The target is the stress-response A/B barrel domain-containing protein from Pleosporomycetidae.

Target sequence: MASPVVRLTLFKIPDPQDIDYLVAKFSTIQTDAVKVPAKPYIFAASTSKLHEEPRNQGYTVVARIIFHSMADMEYYDKECPAHAAIKEAGKGKATEPPLIVSMDANPAEAKRMMAMLKETYGDDGEGGKV

Starting nanobody, numbered sequentially along the chain: QVQLQESGGGLVQAGGSLRLSCAASAANVTFLIMGWYRQAPGKERAAAAAASRKGYTVAADSVKGRFTISRDNAKNTVYLQMNSLKPEDTAVYYCAATVLRDLYRLYWGQGTQVTVSS

All structures and effects on binding here were computed rather than measured, and may be mistaken.

## Y104F in CDR3

Y104F removed the hydroxyl from a CDR3 tyrosine. The starting nanobody, the first parent, could not be placed reliably on the target, so its contacts were unknown. The mutation seemed to leave predicted affinity about where it was, and was not kept. The variant's placement was equally uncertain, and nothing suggested that the hydroxyl mattered.

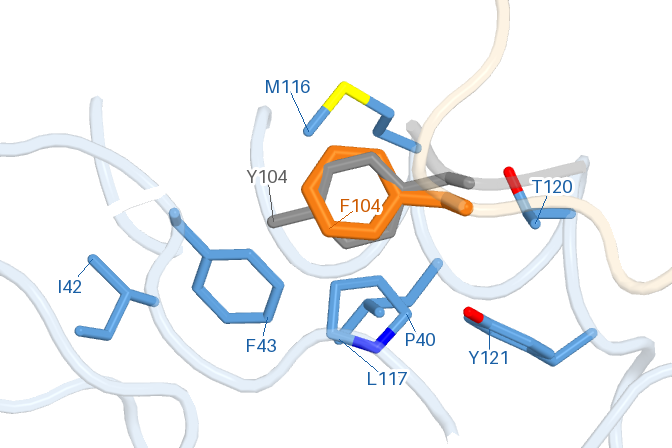
Binder mutation Y104F, with the old side chain in gray, the new one in orange, and target residues including P40, T120 and Y121 in blue. Only one of the repeated predictions is pictured each time, with dashes for its possible hydrogen bonds; some don't hold up in repeat predictions, and the text doesn't count them.

## Y56D in CDR2

Y56D replaced a CDR2 tyrosine, which had no assignable partner, with a short acidic side chain. Predicted affinity fell relative to the parent. No dependable pose emerged to distinguish the loss of the ring from the arrival of a charge.

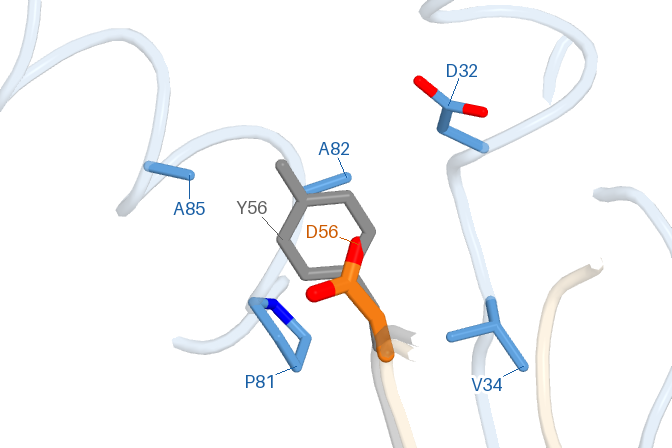
Binder mutation Y56D with target residues D32, V34, P81, A82 and A85.

## Y56L in CDR2

Y56L exchanged the same tyrosine for a branched aliphatic residue. The computed effect on affinity was detrimental. Contacts remained undefined, but leucine is neutral, so charge could not account for both results at this position. Something about the tyrosine itself may have been useful.

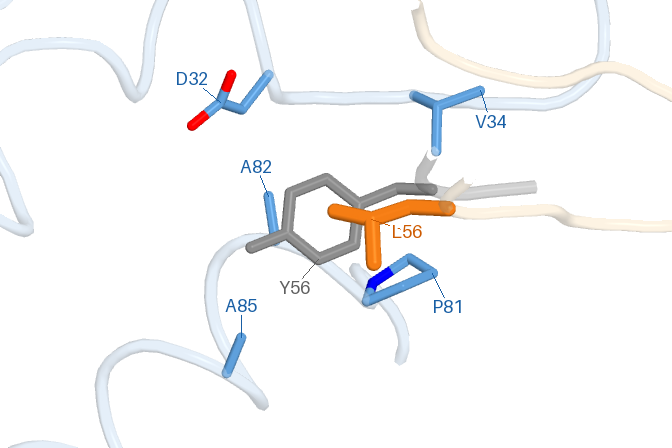
Binder mutation Y56L alongside D32, V34, P81, A82 and A85 of the target.

## I33G/L103I/Y104P/R105Q in CDR1 and CDR3

This variant removed a CDR1 side chain with I33G and rewrote a stretch of CDR3 with L103I/Y104P/R105Q, all at positions without known contacts. Against the parent, it was predicted to be a poorer binder. Glycine loosens a backbone and proline restricts it, so the loops may have changed shape, though no single mutation could be blamed.

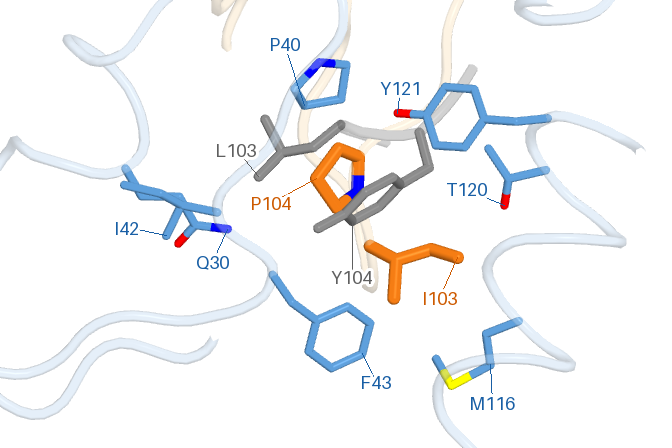
Binder mutations Y104P and L103I, with target residues including Q30, P40, T120 and Y121.

## A59Y in CDR2

A59Y put a large aromatic residue in place of a CDR2 alanine whose neighbors on the target were undetermined. Modelled affinity appeared essentially unchanged, and the parent stayed. The position seemed to tolerate bulk without profiting from it.

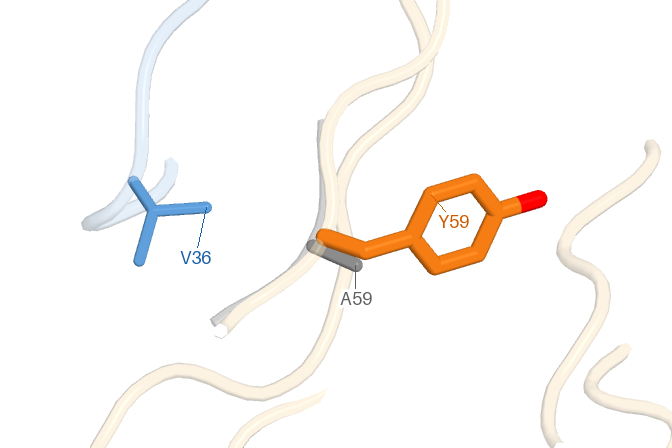
Binder mutation A59Y with target residue V36.

## L32Y/S52N/V58F/Y104M in all three loops

L32Y/S52N/V58F/Y104M added rings to CDR1 and CDR2, enlarged a CDR2 serine and took a ring from CDR3. None of the old residues had established partners. Predicted affinity decreased relative to the parent, and there was no trustworthy interface to explain why.

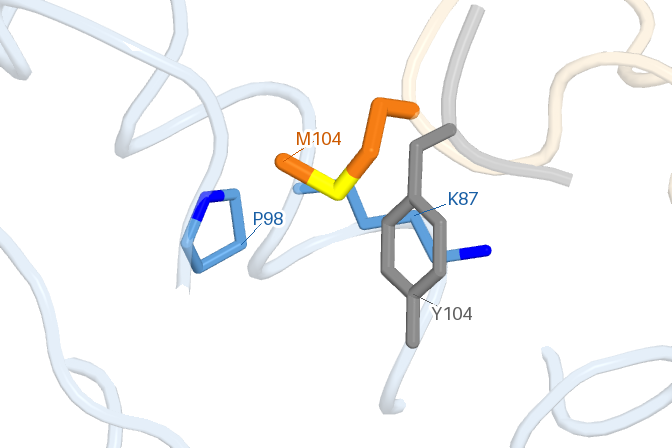
Binder mutation Y104M with target K87 and P98, the parent overlaid on the variant's pose.

## T57E in CDR2

T57E swapped a CDR2 threonine, its contacts also unknown, for a longer, negatively charged residue. Little effect on affinity was expected from the result, and threonine was retained. The complex stayed ill defined, with no evidence that the carboxylate had found a partner.

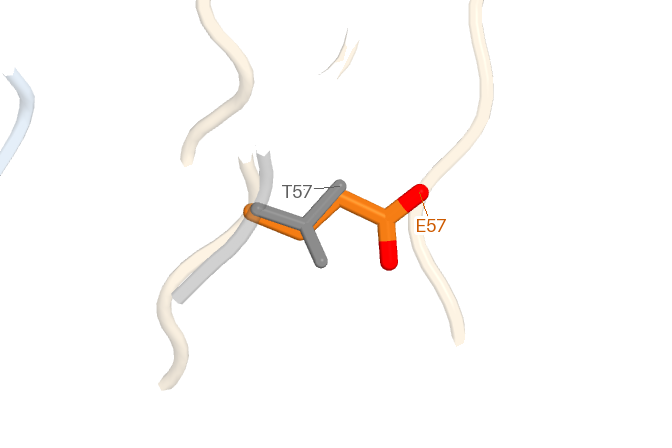
Binder mutation T57E, with no target residue near enough to draw.

## L32Y/A50E/Y104Q/L106S in all three loops

L32Y/A50E/Y104Q/L106S introduced a tyrosine in CDR1, an acid in CDR2 and two polar residues in CDR3, at sites with unresolved contacts. The variant was predicted to bind less well than the parent. Losing hydrophobic side chains could have contributed, but its pose was too uncertain to support that reading.

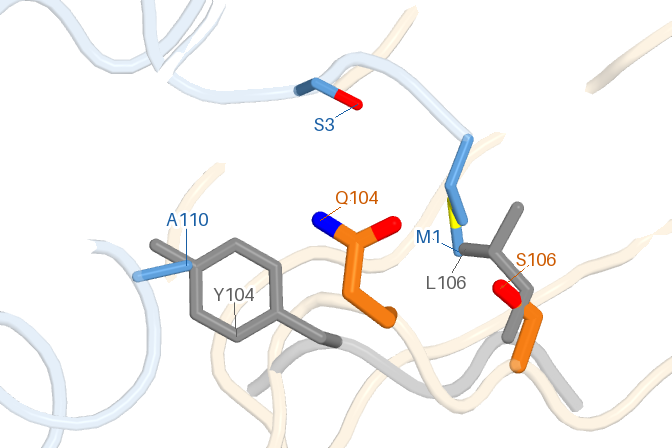
Binder mutations Y104Q and L106S with target M1, S3 and A110, the parent superposed on the new pose.

## I33L/S52Y/V58I/Y104L in all three loops

I33L/S52Y/V58I/Y104L combined conservative aliphatic changes in CDR1 and CDR2 with a tyrosine gained in CDR2 and another lost from CDR3. What the original residues touched was unclear. The set appeared to leave computed affinity lower. Serine to tyrosine was the largest change in size, although its share of the loss could not be separated out.

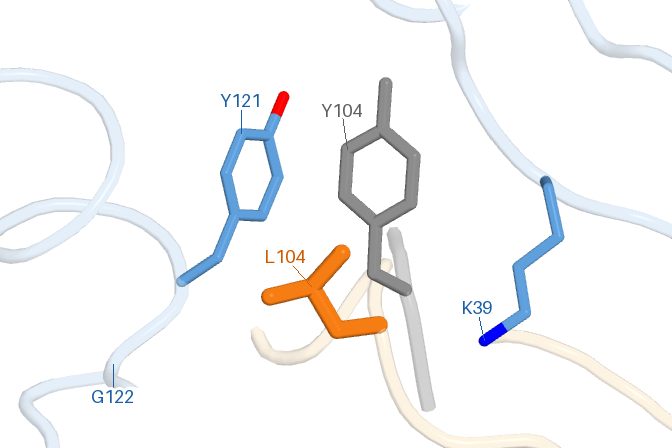
Binder mutation Y104L with target K39, Y121 and G122, the parent laid over the variant.

## K54R/V58F/T98F/Y107H in CDR2 and CDR3

K54R/V58F/T98F/Y107H preserved a positive charge in CDR2, placed a phenylalanine in each of the two loops and made a CDR3 ring smaller. There were no reliable parent contacts to consult. Modelled affinity dropped below the parent's, and the structure offered no explanation.

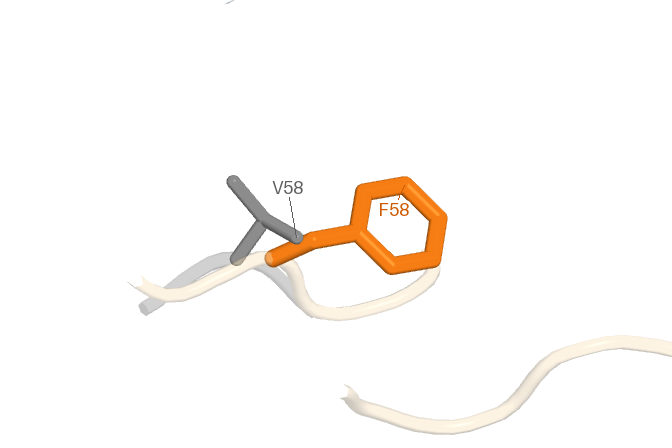
Binder mutation V58F, with the parent overlaid on the new pose and no target residue within drawing range.

## V58I in CDR2

V58I added one methylene group to a CDR2 valine with no defined partner. The predicted effect on affinity was unfavorable. Sensitivity to so small a change may indicate limited room around this side chain, but without a settled pose no clash could be identified.

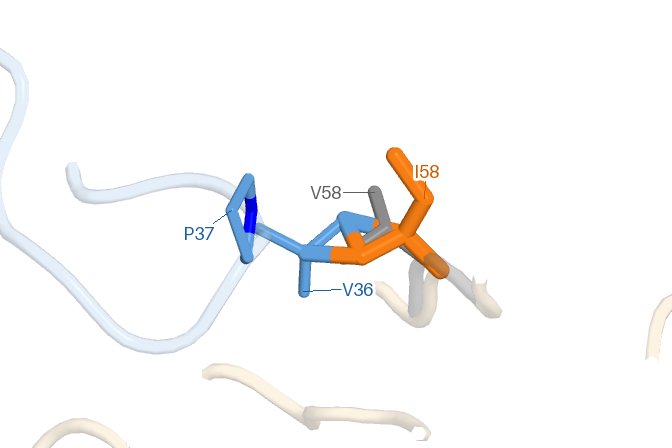
Binder mutation V58I with target V36 and P37, the parent superposed on the variant.

## L32I/Y56A/V58P/T98P in all three loops

L32I/Y56A/V58P/T98P altered branching in CDR1, truncated the CDR2 tyrosine and put prolines into CDR2 and CDR3, again where contacts were unknown. Compared with the parent, a weaker binder was predicted. Proline cannot donate a backbone hydrogen bond and may have disturbed the loops, while the missing tyrosine was another plausible cause.

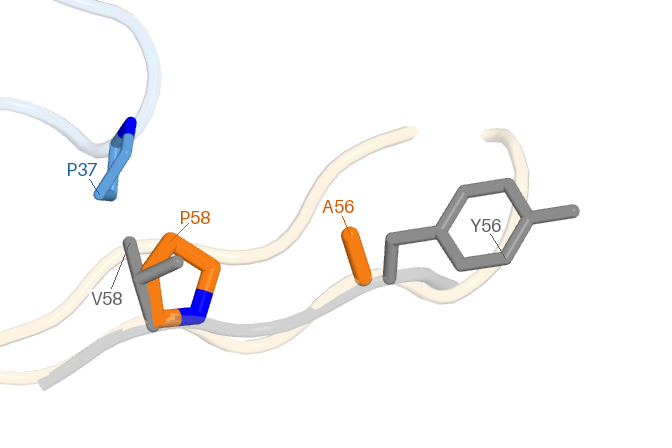
Binder mutations V58P and Y56A with target P37, the parent laid onto the new pose.

## Y56H in CDR2

Y56H gave the CDR2 tyrosine position, still without assigned contacts, a smaller and more polar ring. This seemed to lower predicted affinity, and the pose remained unresolved. Aspartate, leucine and histidine had each fallen short on their own, suggesting that tyrosine's particular size and chemistry mattered more than simply having a ring.

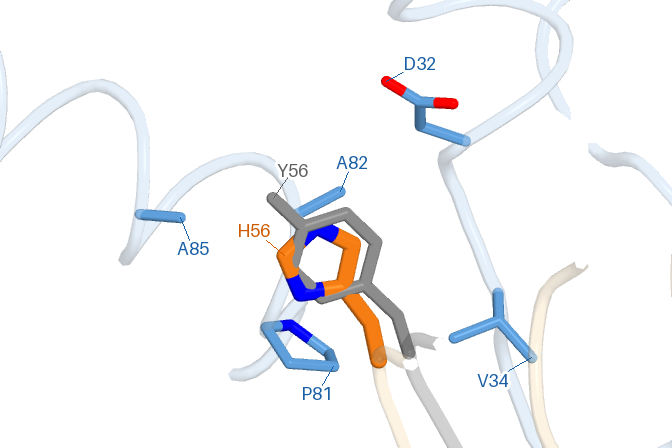
Binder mutation Y56H with target residues D32, V34, P81, A82 and A85.

## I33W in CDR1

I33W replaced a CDR1 isoleucine of uncertain surroundings with the largest side chain. With tryptophan on the binder, computed affinity declined relative to the parent. The indole may have been hard to accommodate, though there were no dependable contacts to show it.

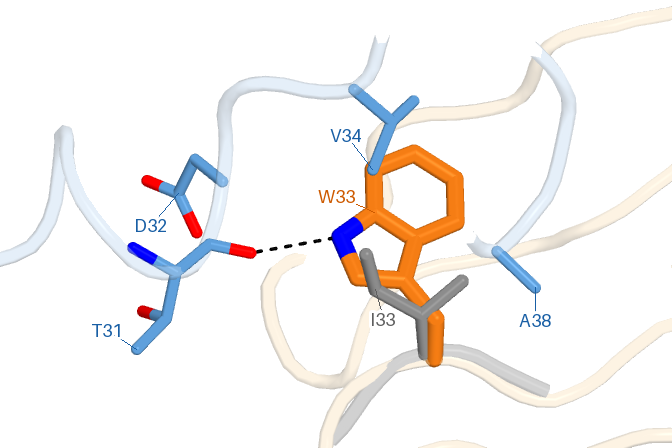
Binder mutation I33W with target T31, D32, V34 and A38, the parent overlaid on the variant's pose.

## L106Q in CDR3

L106Q turned a CDR3 leucine with no identifiable partner into a residue able to donate and accept hydrogen bonds. The predicted effect on affinity was strongly beneficial, and this variant became the parent.

The nanobody now had a well-defined pose, in which its Q106 hydrogen-bonded to the backbone of target A38 and lay against K39. Loops often expose backbone groups that an amide can satisfy and leucine cannot, so this bond may have helped settle the orientation. Serine had been tried here without benefit, perhaps because it is shorter, though three accompanying mutations clouded that comparison.

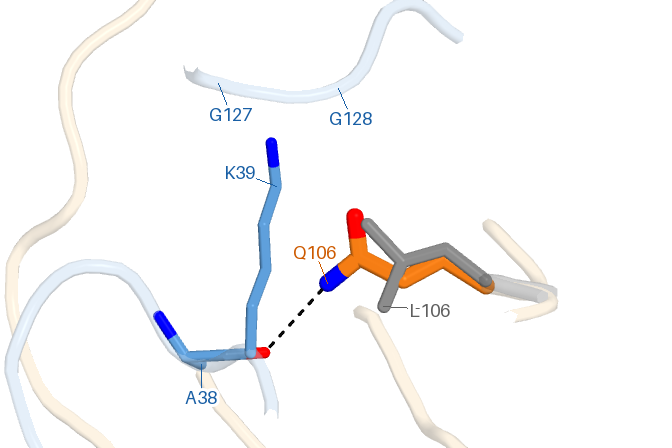
Binder mutation L106Q with target residues A38, K39, G127 and G128.

## S52H in CDR2

S52H enlarged a CDR2 serine that rested against target D32. Against the new parent, it was predicted to make a poorer binder, so serine stayed.

The histidine hydrogen-bonded to the backbone of target T31 and packed against T31, D32 and V34. Elsewhere, binder I33 reached target V34, binder L100 reached T31, and binder T98 bonded to the A38 backbone, while the framework's Y37 lost its packing with target A38. These contacts did not readily explain the result. The ring may have shifted the nanobody at the expense of its framework contact, or buried polar atoms at a cost the new bonds did not repay.

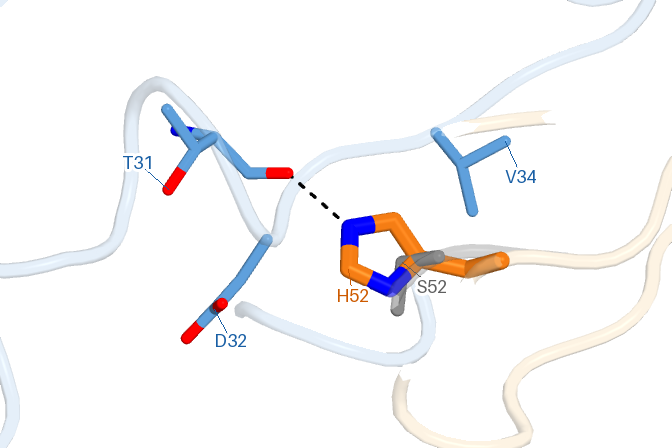
Binder mutation S52H with target residues T31, D32 and V34.

## K54G in CDR2

K54G removed a CDR2 lysine side chain that both lay against target D32 and formed a salt bridge with it. The mutation appeared to raise predicted affinity and was carried forward with L106Q.

The glycine only grazed target T31 and D32, while binder S52 gained packing against target V34. An exposed salt bridge is often worth little, since both charges must shed water and the lysine must lose mobility. Glycine also permits backbone angles that other residues disfavor, which may have let CDR2 sit more comfortably against the end of the target helix.

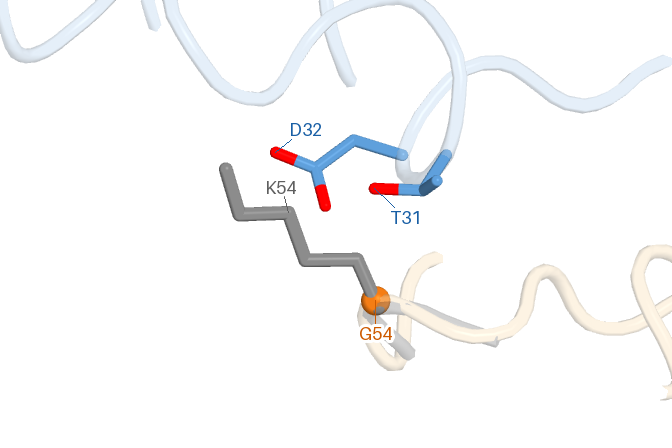
Binder mutation K54G with target T31 and D32, the parent superposed on the new pose.

## T30I/M34A/D102P/L103R in CDR1 and CDR3

This variant paired T30I/M34A in CDR1 with D102P/L103R in CDR3. Binder L103 had brushed target P40, and the other three residues had made no persistent contact. Predicted affinity increased relative to the parent, and all four mutations were kept.

Of the new residues, only A34 touched the target, and only lightly, at A38. Binder T98 gained a hydrogen bond to target Y121, and binder Q106 gave up target A38 and K39 to pack against Y121 as well. The benefit was therefore probably indirect, perhaps a reshaping of CDR3, and could not be assigned to any one mutation. Evidently the earlier Q106 hydrogen bond was dispensable in this setting.

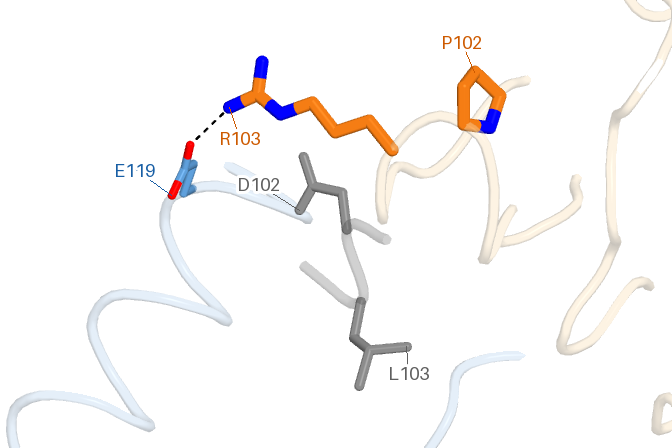
Binder mutations L103R and D102P with target E119, the parent laid over the variant's pose.

## The resulting design and the target's preferences

The best design overall was T30I/M34A/K54G/D102P/L103R/L106Q, which had a confidently modelled interface and was predicted to bind far better than the start.

Final sequence: QVQLQESGGGLVQAGGSLRLSCAASAANVIFLIAGWYRQAPGKERAAAAAASRGGYTVAADSVKGRFTISRDNAKNTVYLQMNSLKPEDTAVYYCAATVLRPRYRQYWGQGTQVTVSS

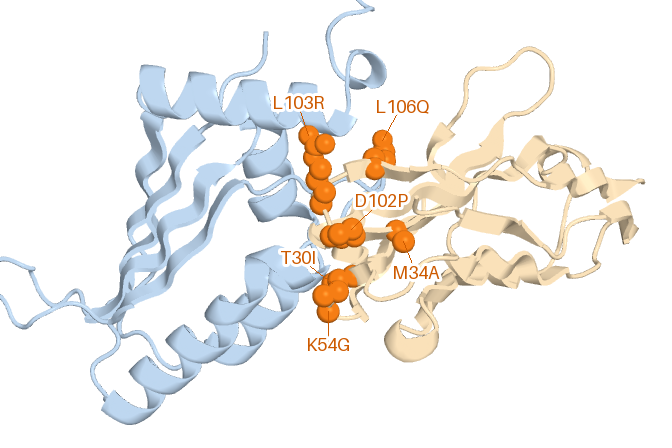
The whole final complex, with the target in pale blue, the binder in pale orange and side chains that differ from the start as orange spheres.

The predictions favored a binder that surrounded the target's V34 to P40 loop with aliphatic and aromatic side chains. In CDR1, L32 met target T31 and P40, and I33 covered V34, A38, K39 and P40. The framework's Y37 packed against target P37 and A38 and hydrogen-bonded to the A38 backbone, while the binder's small A47 and A50 fitted against P37 and A38, respectively.

In CDR2, the preference was for small residues at 52 and 54. Binder S52 bonded to the backbone of target D32, and the backbones of binder R53 and G54 bonded to that of target T31. Tyrosine was favored at binder position 56, against target D32, P81, A82 and A85, and valine at 58, against target V34, K35 and P81.

In CDR3, the models favored neutral side chains with polar groups. Binder T98 engaged target P40 and Y121, binder Y104 rested on T120, and binder Q106, the source of the one large predicted gain, lay against Y121.

The predictions argued against extra bulk at binder positions 33, 52 and 58, against replacing Y56, and against keeping the lysine at 54 merely for its salt bridge. They favored close packing around the target loop, supported by hydrogen bonds to exposed target backbone.